Engineer: The target is 3-oxoacyl-[acyl-carrier-protein] reductase from Moniliophthora roreri: MSESGIALVTGAGQGIGRAIAIQLARDGFDVALNDIPLNSDKLNAVCEEVKSIGRKSAMFLGDVSAEEDVKAMVEGVVKEWGELNVMVANAGIAKYAPITESTPPTLPLFYLPRR

The starting antibody Fv is: VH: EVQLVESGGGLIQPGGSLRLSCAASGLTLDNLFMSWVRQAPGKGLEWVSVIVTDEKINYADSVKGRFTISRDNSKNTLYLQMNSLRAEDTAVYYCARLGFVSHSWGQGTLVTVSS VL: DIQMTQSPSSLSASVGDRVTITCQASQDIFYALNWYQQKPGKAPKLLIYDASRLHTGVPSRFSGSGSGTDFTFTISSLQPEDIATYYCQQLHSTTSTFGQGTRLEIK

The predicted pose of the binder on its target:
Amino acid sequence: MSESGIALVTGAGQGIGRAIAIQLARDGFDVALNDIPLNSDKLNAVCEEVKSIGRKSAMFLGDVSAEEDVKAMVEGVVKEWGELNVMVANAGIAKYAPITESTPPTLPLFYLPRR
Amino acid sequence: EVQLVESGGGLIQPGGSLRLSCAASGLTLDNLFMSWVRQAPGKGLEWVSVIVTDEKINYADSVKGRFTISRDNSKNTLYLQMNSLRAEDTAVYYCARLGFVSHSWGQGTLVTVSS
Amino acid sequence: DIQMTQSPSSLSASVGDRVTITCQASQDIFYALNWYQQKPGKAPKLLIYDASRLHTGVPSRFSGSGSGTDFTFTISSLQPEDIATYYCQQLHSTTSTFGQGTRLEIK
């Protein structure tokens, strides 16, 4: 059980995405990590780093640059982990938005700017 | 709607060269994970190449050094330059967008390599 | 490269039968596996993504399961329109390799 909730970070294998994933883990979030398959080795390293901090983590590989891809990824995290409290996308800034298990995920999406 | 249209296939002798084009509409190729996949007649699907950025490209071992994937964002077109063609390169070549769930495939263009 | 070994290479079954196809990856690919249906002369169609999730519009008789190296695709009650070749594909690495395919026919 996470102390702070469950976060999803896209583009998490390197750069700002990696840094945010690690900081969320330090803040007590369990962190689902997405990146494209090209970055799978880097993403796995981040996944292991989150686990070494003592939080749950898992990799969700795929290109989520289209809106329907992002929606499918979010739905998958909610299905597997029960909830999603924070999302940091490649094009936006994260903001906390609670969701319940009994409703479809209607999560305000916050994106970091693309590179 | 999204359309991917391949062209440039045809009959060529071994050792020859062809350039395949994939014109995209309803989808902007810039910053998308784009692939070439081929299928020899009566055989299975074979991944050929992927481009994420001009600097992040990968190839199947069977084509490495002979094929070059590229794209021209101003023309919204993906290319596959095929050099030193061999009989085993005979296949239908598909241009594909293979996102997490957002999938688009062209109709394919046939390349036949024979004497 | 990650090799995908798909079994069987061909299969005949009757309408209403339960059909099972397997894929084995040469290394741990977590859940990064898709299943495709391809009919002659057509591009492949995505059925299952992320090992077990049904793509939009795909009938519920199709399912997928597994993780790591061993994956299973199931048709719970075979229908005549399911005649096709089925492929798995790993998406764990940039060399997103396919299994060799399973040709499914109706007896």

Analyst: All structures and binding outcomes here are computed predictions, not measurements.

Engineer: Numbering sequentially along the heavy chain (HC) and light chain (LC), what does HC S102N do?

Analyst: This CDR-H3 serine rests against target E68 and hydrogen-bonds to D69. The mutant is a poorer predicted binder, so the starting design remains the baseline. Its placement is too uncertain to read contacts from, but asparagine may be too long to reproduce the serine's bonding geometry.

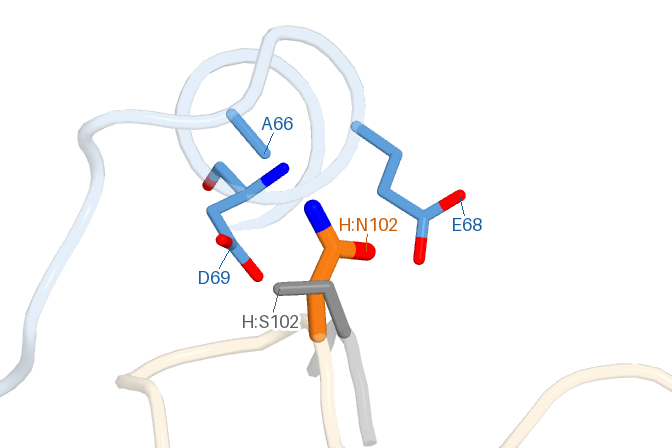
HC S102N overlaid on the earlier pose, with the old side chain gray, the new one orange and target A66, E68 and D69 blue. Throughout, dashed lines are the polar contacts of just the one model drawn; the text follows the consensus of the predictions, so the two can differ.

Engineer: What about LC Y31K?

Analyst: The tyrosine, in CDR-L1, has no stable contact with the target. This design is predicted to bind far more tightly and becomes the baseline. The lysine finds no steady partner either, but LC R53 gains a salt bridge to target E75. The benefit may be indirect, with added positive charge suiting the acidic helix that carries E75.

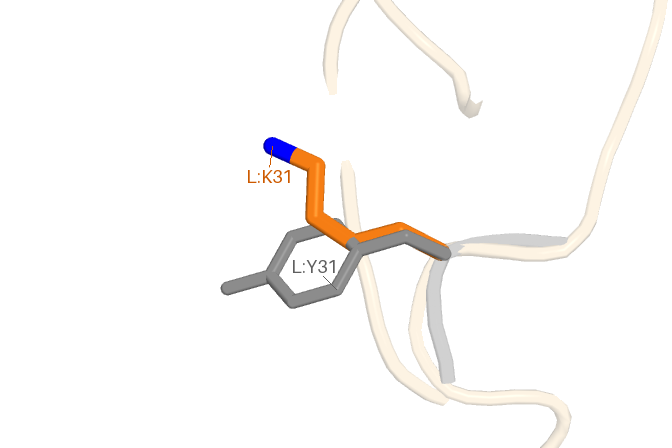
LC Y31K, with no target residue close enough to be drawn.

Engineer: How does HC V101R/S102H fare?

Analyst: Both original residues touch target E68 and hydrogen-bond to D69, and the valine also meets A72. The pair gives a far poorer predicted binder with no reliable pose, and is dropped. Arginine might seem suited to an acidic surface, but larger side chains probably crowd this close fit. Neither mutation can be blamed alone.

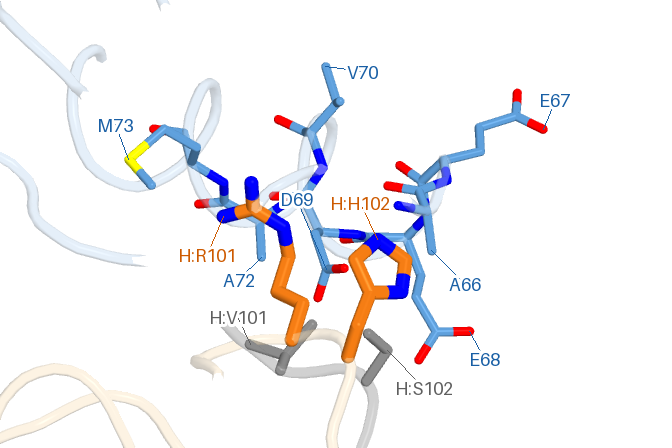
HC V101R/S102H laid onto the earlier pose, near target E68, D69 and A72.

Engineer: And HC F100V/LC F30H?

Analyst: HC F100 lies against target G62, D69, A72 and M73, with backbone hydrogen bonds to D63 and D69, while LC F30 touches M59. The design is predicted to bind more weakly, so the baseline stands. Valine keeps the backbone bonds but loses A72 and M73. Histidine keeps M59, adds S40 and N44, and hydrogen-bonds to D41. The pose shifts, gaining LC contacts with target P37 and L61 and losing HC contacts with I36 and L38. Removing the HC ring plausibly costs packing, though the two effects are not separated.

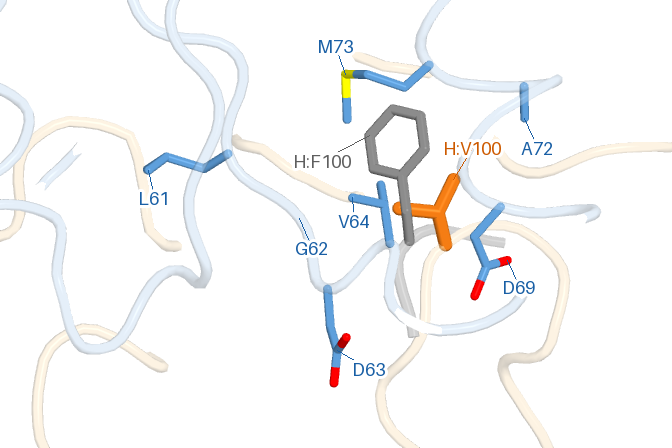
HC F100V among target G62, D63, D69, A72 and M73.

Engineer: What happens with LC Y49W?

Analyst: This framework tyrosine leans on target A72. Tryptophan makes a much poorer predicted binder and is not kept. No dependable arrangement emerges, perhaps because the larger ring system cannot fit against the helix.

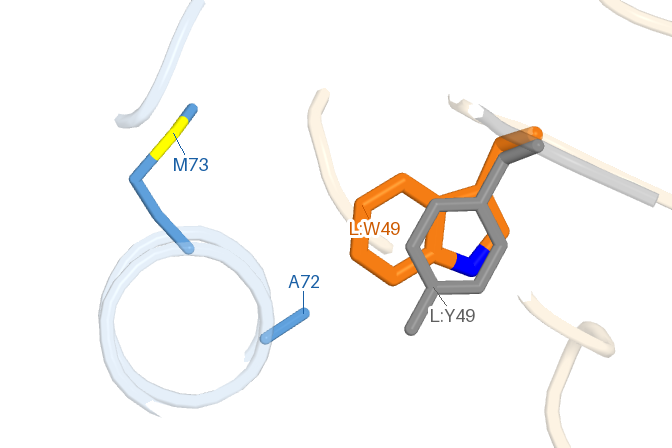
LC Y49W superimposed on the earlier pose, beside target A72 and M73.

Engineer: What does the charge reversal HC D30K do?

Analyst: The aspartate, in CDR-H1, has no consistent target partner. Predicted binding is about the same, and the baseline is retained. The lysine also stays unengaged, which may explain the tolerance. Elsewhere, LC K31 gains a salt bridge to target E80 without evident benefit.

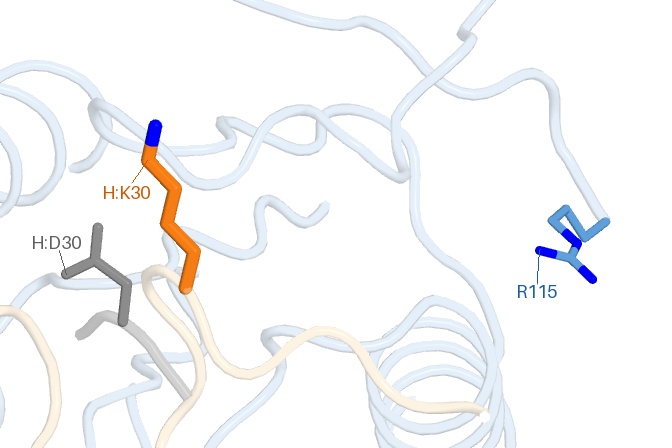
HC D30K near target R115.

Engineer: How about LC A32Y/H92F?

Analyst: LC A32 only grazes target L61, while LC H92, in CDR-L3, contacts L61 and makes a backbone hydrogen bond to S40. This is a better predicted binder, and both mutations join the baseline. Phenylalanine preserves the histidine's contacts. Tyrosine settles against L61 and hydrogen-bonds to the backbone of target M59, and the bridge from LC K31 to target E80 appears again. The tyrosine may fill space that alanine leaves empty, but neither mutation can be credited alone.

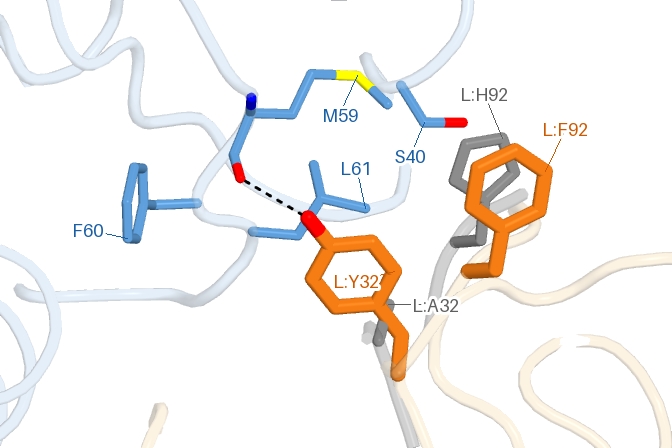
LC A32Y/H92F with target S40, M59, F60 and L61.

Engineer: What is the effect of HC F100E?

Analyst: The phenylalanine covers target G62, D69, A72 and M73. With glutamate, the design is predicted to bind far more weakly and is discarded. Its pose is unresolved, but it likely suffers from losing the ring and bringing negative charge beside target D63 and D69.

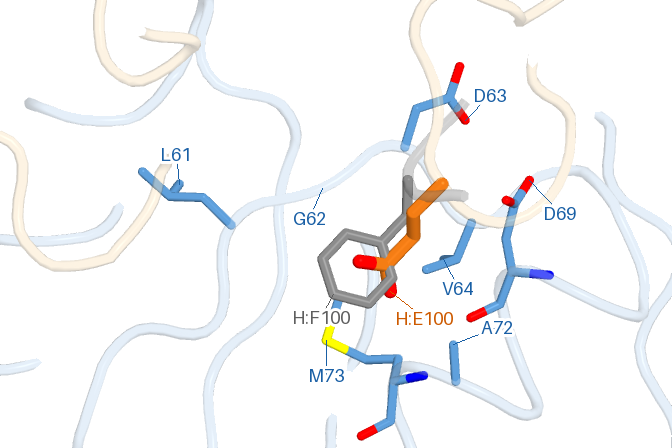
HC F100E placed on the earlier pose, among target D63, D69, A72 and M73.

Engineer: And HC D30N/G99S?

Analyst: HC D30 has no steady contact, and HC G99 just brushes target D63 and D69. The result is a far poorer predicted binder, so neither is kept. There is no trustworthy pose to inspect. Since HC position 30 tolerates lysine, suspicion falls on replacing the glycine, whose small size and backbone freedom may shape CDR-H3, though that mutation is not isolated.

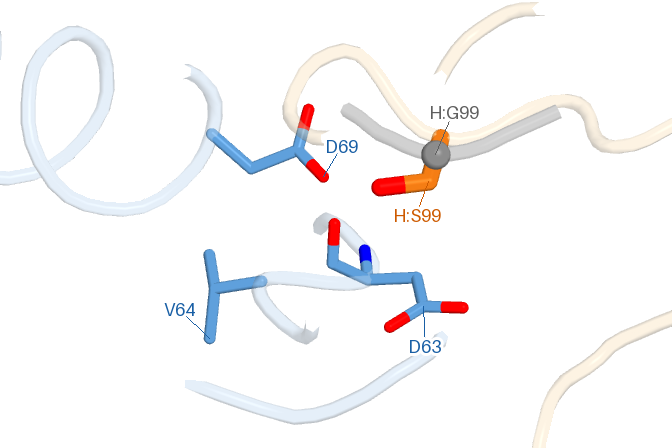
HC G99S overlaid on the earlier pose, near target D63, V64 and D69.

Engineer: What comes of HC K56Y?

Analyst: In the baseline, this CDR-H2 lysine hydrogen-bonds to target N39. The mutant is predicted to bind much more weakly, and lysine stays. The complex cannot be placed with confidence. A rigid aromatic ring may suit this target loop less well than a flexible, charged side chain.

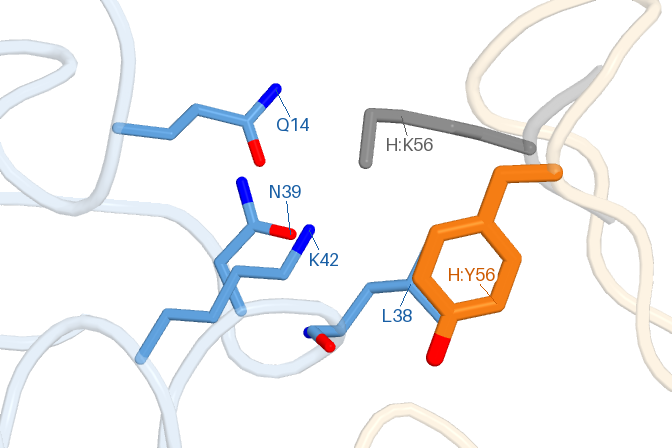
HC K56Y laid onto the earlier pose, with target Q14, L38, N39 and K42.

Engineer: What about adding a hydroxyl with HC F33Y?

Analyst: This CDR-H1 phenylalanine sits against target I36 and D63. The design is predicted to bind more tightly and becomes the baseline. Tyrosine keeps those contacts and adds P37, while HC V50 now meets target L38. No new hydrogen bond appears, so the gain probably reflects snugger packing along that loop.

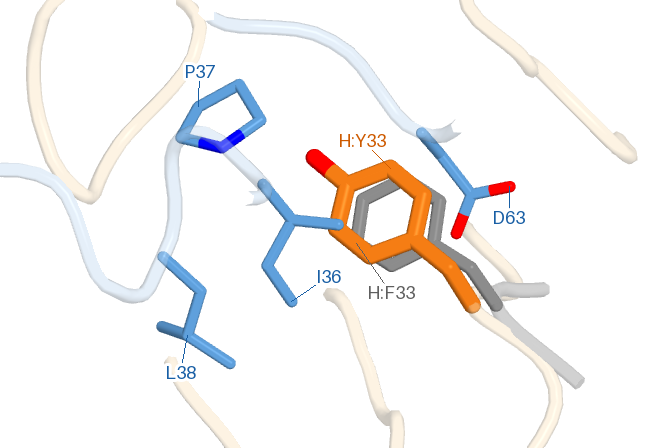
HC F33Y against target I36, P37, L38 and D63.

Engineer: How does HC L32K/LC F92S compare?

Analyst: HC L32 skims target S65, and LC F92 makes a backbone hydrogen bond to S40. This is a much poorer predicted binder and is set aside. Lysine lies more fully against S65, and serine keeps the S40 bond. HC Y33 gains a backbone bond to target D63 and LC F30 touches M59, while HC D30 loses a backbone bond it now makes to target R114 in the baseline. These contacts do not explain so large a drop.

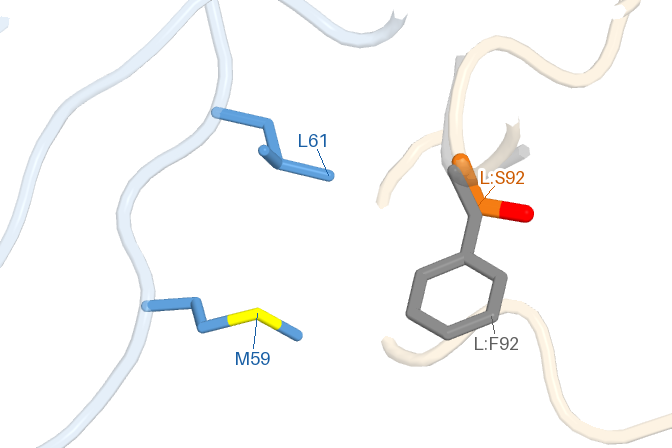
LC F92S near target M59 and L61.

Engineer: And HC R97K/LC Y49R?

Analyst: HC R97, in CDR-H3, forms a salt bridge with target D63 and a hydrogen bond to S65, while LC Y49 touches A72. The design is predicted to bind far more weakly, leaving the baseline in place. It has no well-defined pose. Lysine keeps the charge but may be unable to span D63 and S65 as arginine's branched tip does, and the LC mutation removes a ring from A72. Either could be responsible.

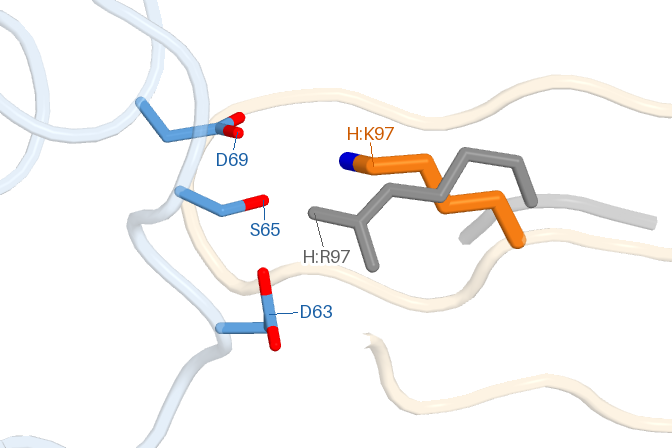
HC R97K superimposed on the earlier pose, beside target D63, S65 and D69.

Engineer: What does HC F100Y do?

Analyst: The original ring still rests on target G62, D69, A72 and M73. Predicted binding is essentially unchanged, and the baseline keeps phenylalanine. Tyrosine reproduces the packing and backbone bonds, although HC D30 loses its bond to target R114. Alongside the valine and glutamate designs, this suggests that the aromatic ring matters and a hydroxyl is merely tolerated.

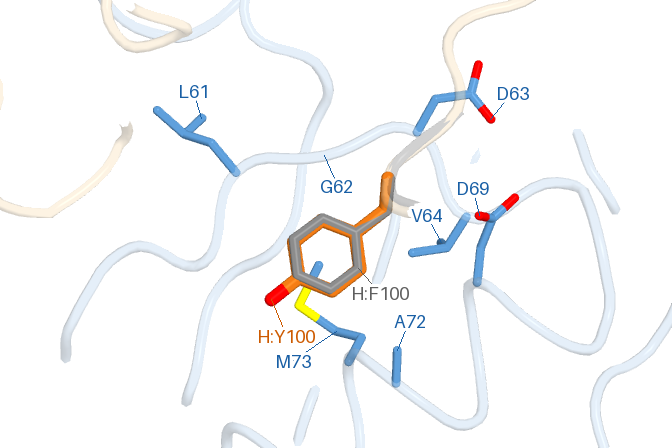
HC F100Y among target G62, D63, D69, A72 and M73.

Engineer: How does LC S93K fare?

Analyst: This CDR-L3 serine has only glancing contact with target P37 and S40. The mutant is a far poorer predicted binder and is not carried forward. Lysine gains a salt bridge to target D41, and CDR-L1 adds contacts with M59 and L61. However, HC F100 loses its backbone pairing with target D63, HC V50 leaves L38, and HC D30 releases R114. The new bridge may draw the antibody away from more valuable HC contacts.

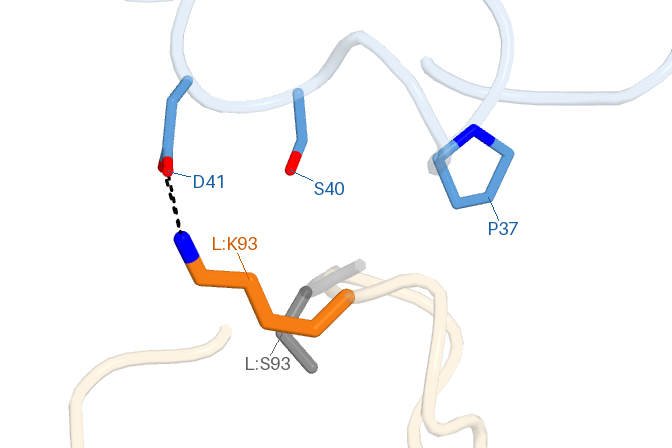
LC S93K with target P37, S40 and D41.

Engineer: What about HC L32P?

Analyst: The leucine scarcely reaches target S65. This design is predicted to bind about as tightly, so the baseline holds. Proline makes the same faint contact, suggesting that the leucine side chain contributes little. The bond from HC D30 to target R114 disappears again, so it seems dispensable.

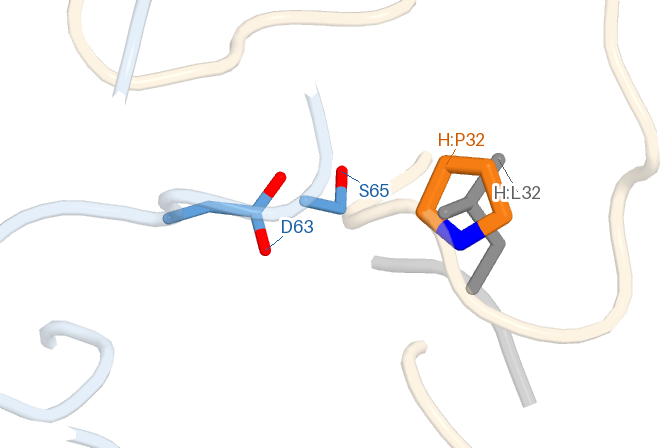
HC L32P near target D63 and S65.

Engineer: And LC S52R/H55Y?

Analyst: Both are in CDR-L2, where the serine has no stable partner and the histidine lightly touches target E68. The pair is predicted to bind much more weakly and is rejected. With no reliable pose, the cause is unclear, though added bulk near the target helix is one possibility.

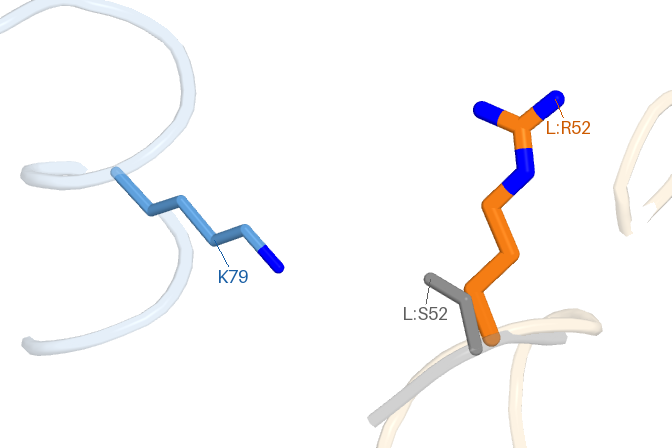
LC S52R placed on the earlier pose, near target K79.

Engineer: Which design is best overall?

Analyst: The one carrying HC F33Y and LC Y31K/A32Y/H92F. It is a far better predicted binder than the start, with a confidently modelled interface. Its sequence is: VH: EVQLVESGGGLIQPGGSLRLSCAASGLTLDNLYMSWVRQAPGKGLEWVSVIVTDEKINYADSVKGRFTISRDNSKNTLYLQMNSLRAEDTAVYYCARLGFVSHSWGQGTLVTVSS VL: DIQMTQSPSSLSASVGDRVTITCQASQDIFKYLNWYQQKPGKAPKLLIYDASRLHTGVPSRFSGSGSGTDFTFTISSLQPEDIATYYCQQLFSTTSTFGQGTRLEIK

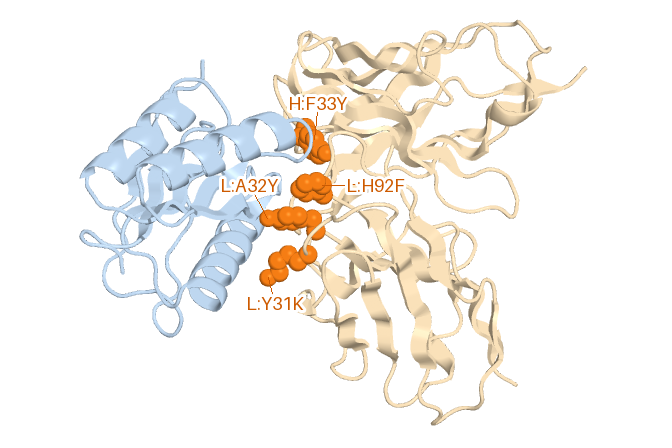
The whole final complex, with the target pale blue, the binder pale orange and the side chains that differ from the start as orange spheres.

Engineer: So what does this target want from a binder?

Analyst: The predictions favor a CDR-H3 fitted closely to target G62 through M73. That means arginine at HC 97 for D63 and S65, phenylalanine or tyrosine at HC 100, and compact neighbors in HC G99, V101 and S102, although several of these preferences rest on paired mutations.

On the target loop from I36 to N39, they favor HC Y33, supported by packing from HC V50, HC V52, HC N58 and LC T94, with lysine retained at HC 56. Positive LC K31 and R53 complement target E80 and E75, while tyrosines at LC 32 and 49 cover L61 and A72.

They disfavor extra bulk against the helix around target D69 and A72, and an acidic side chain at HC 100. Nor do they reward every charge pair: a salt bridge at the edge appears to be a poor trade when central packing and backbone bonds are lost with it.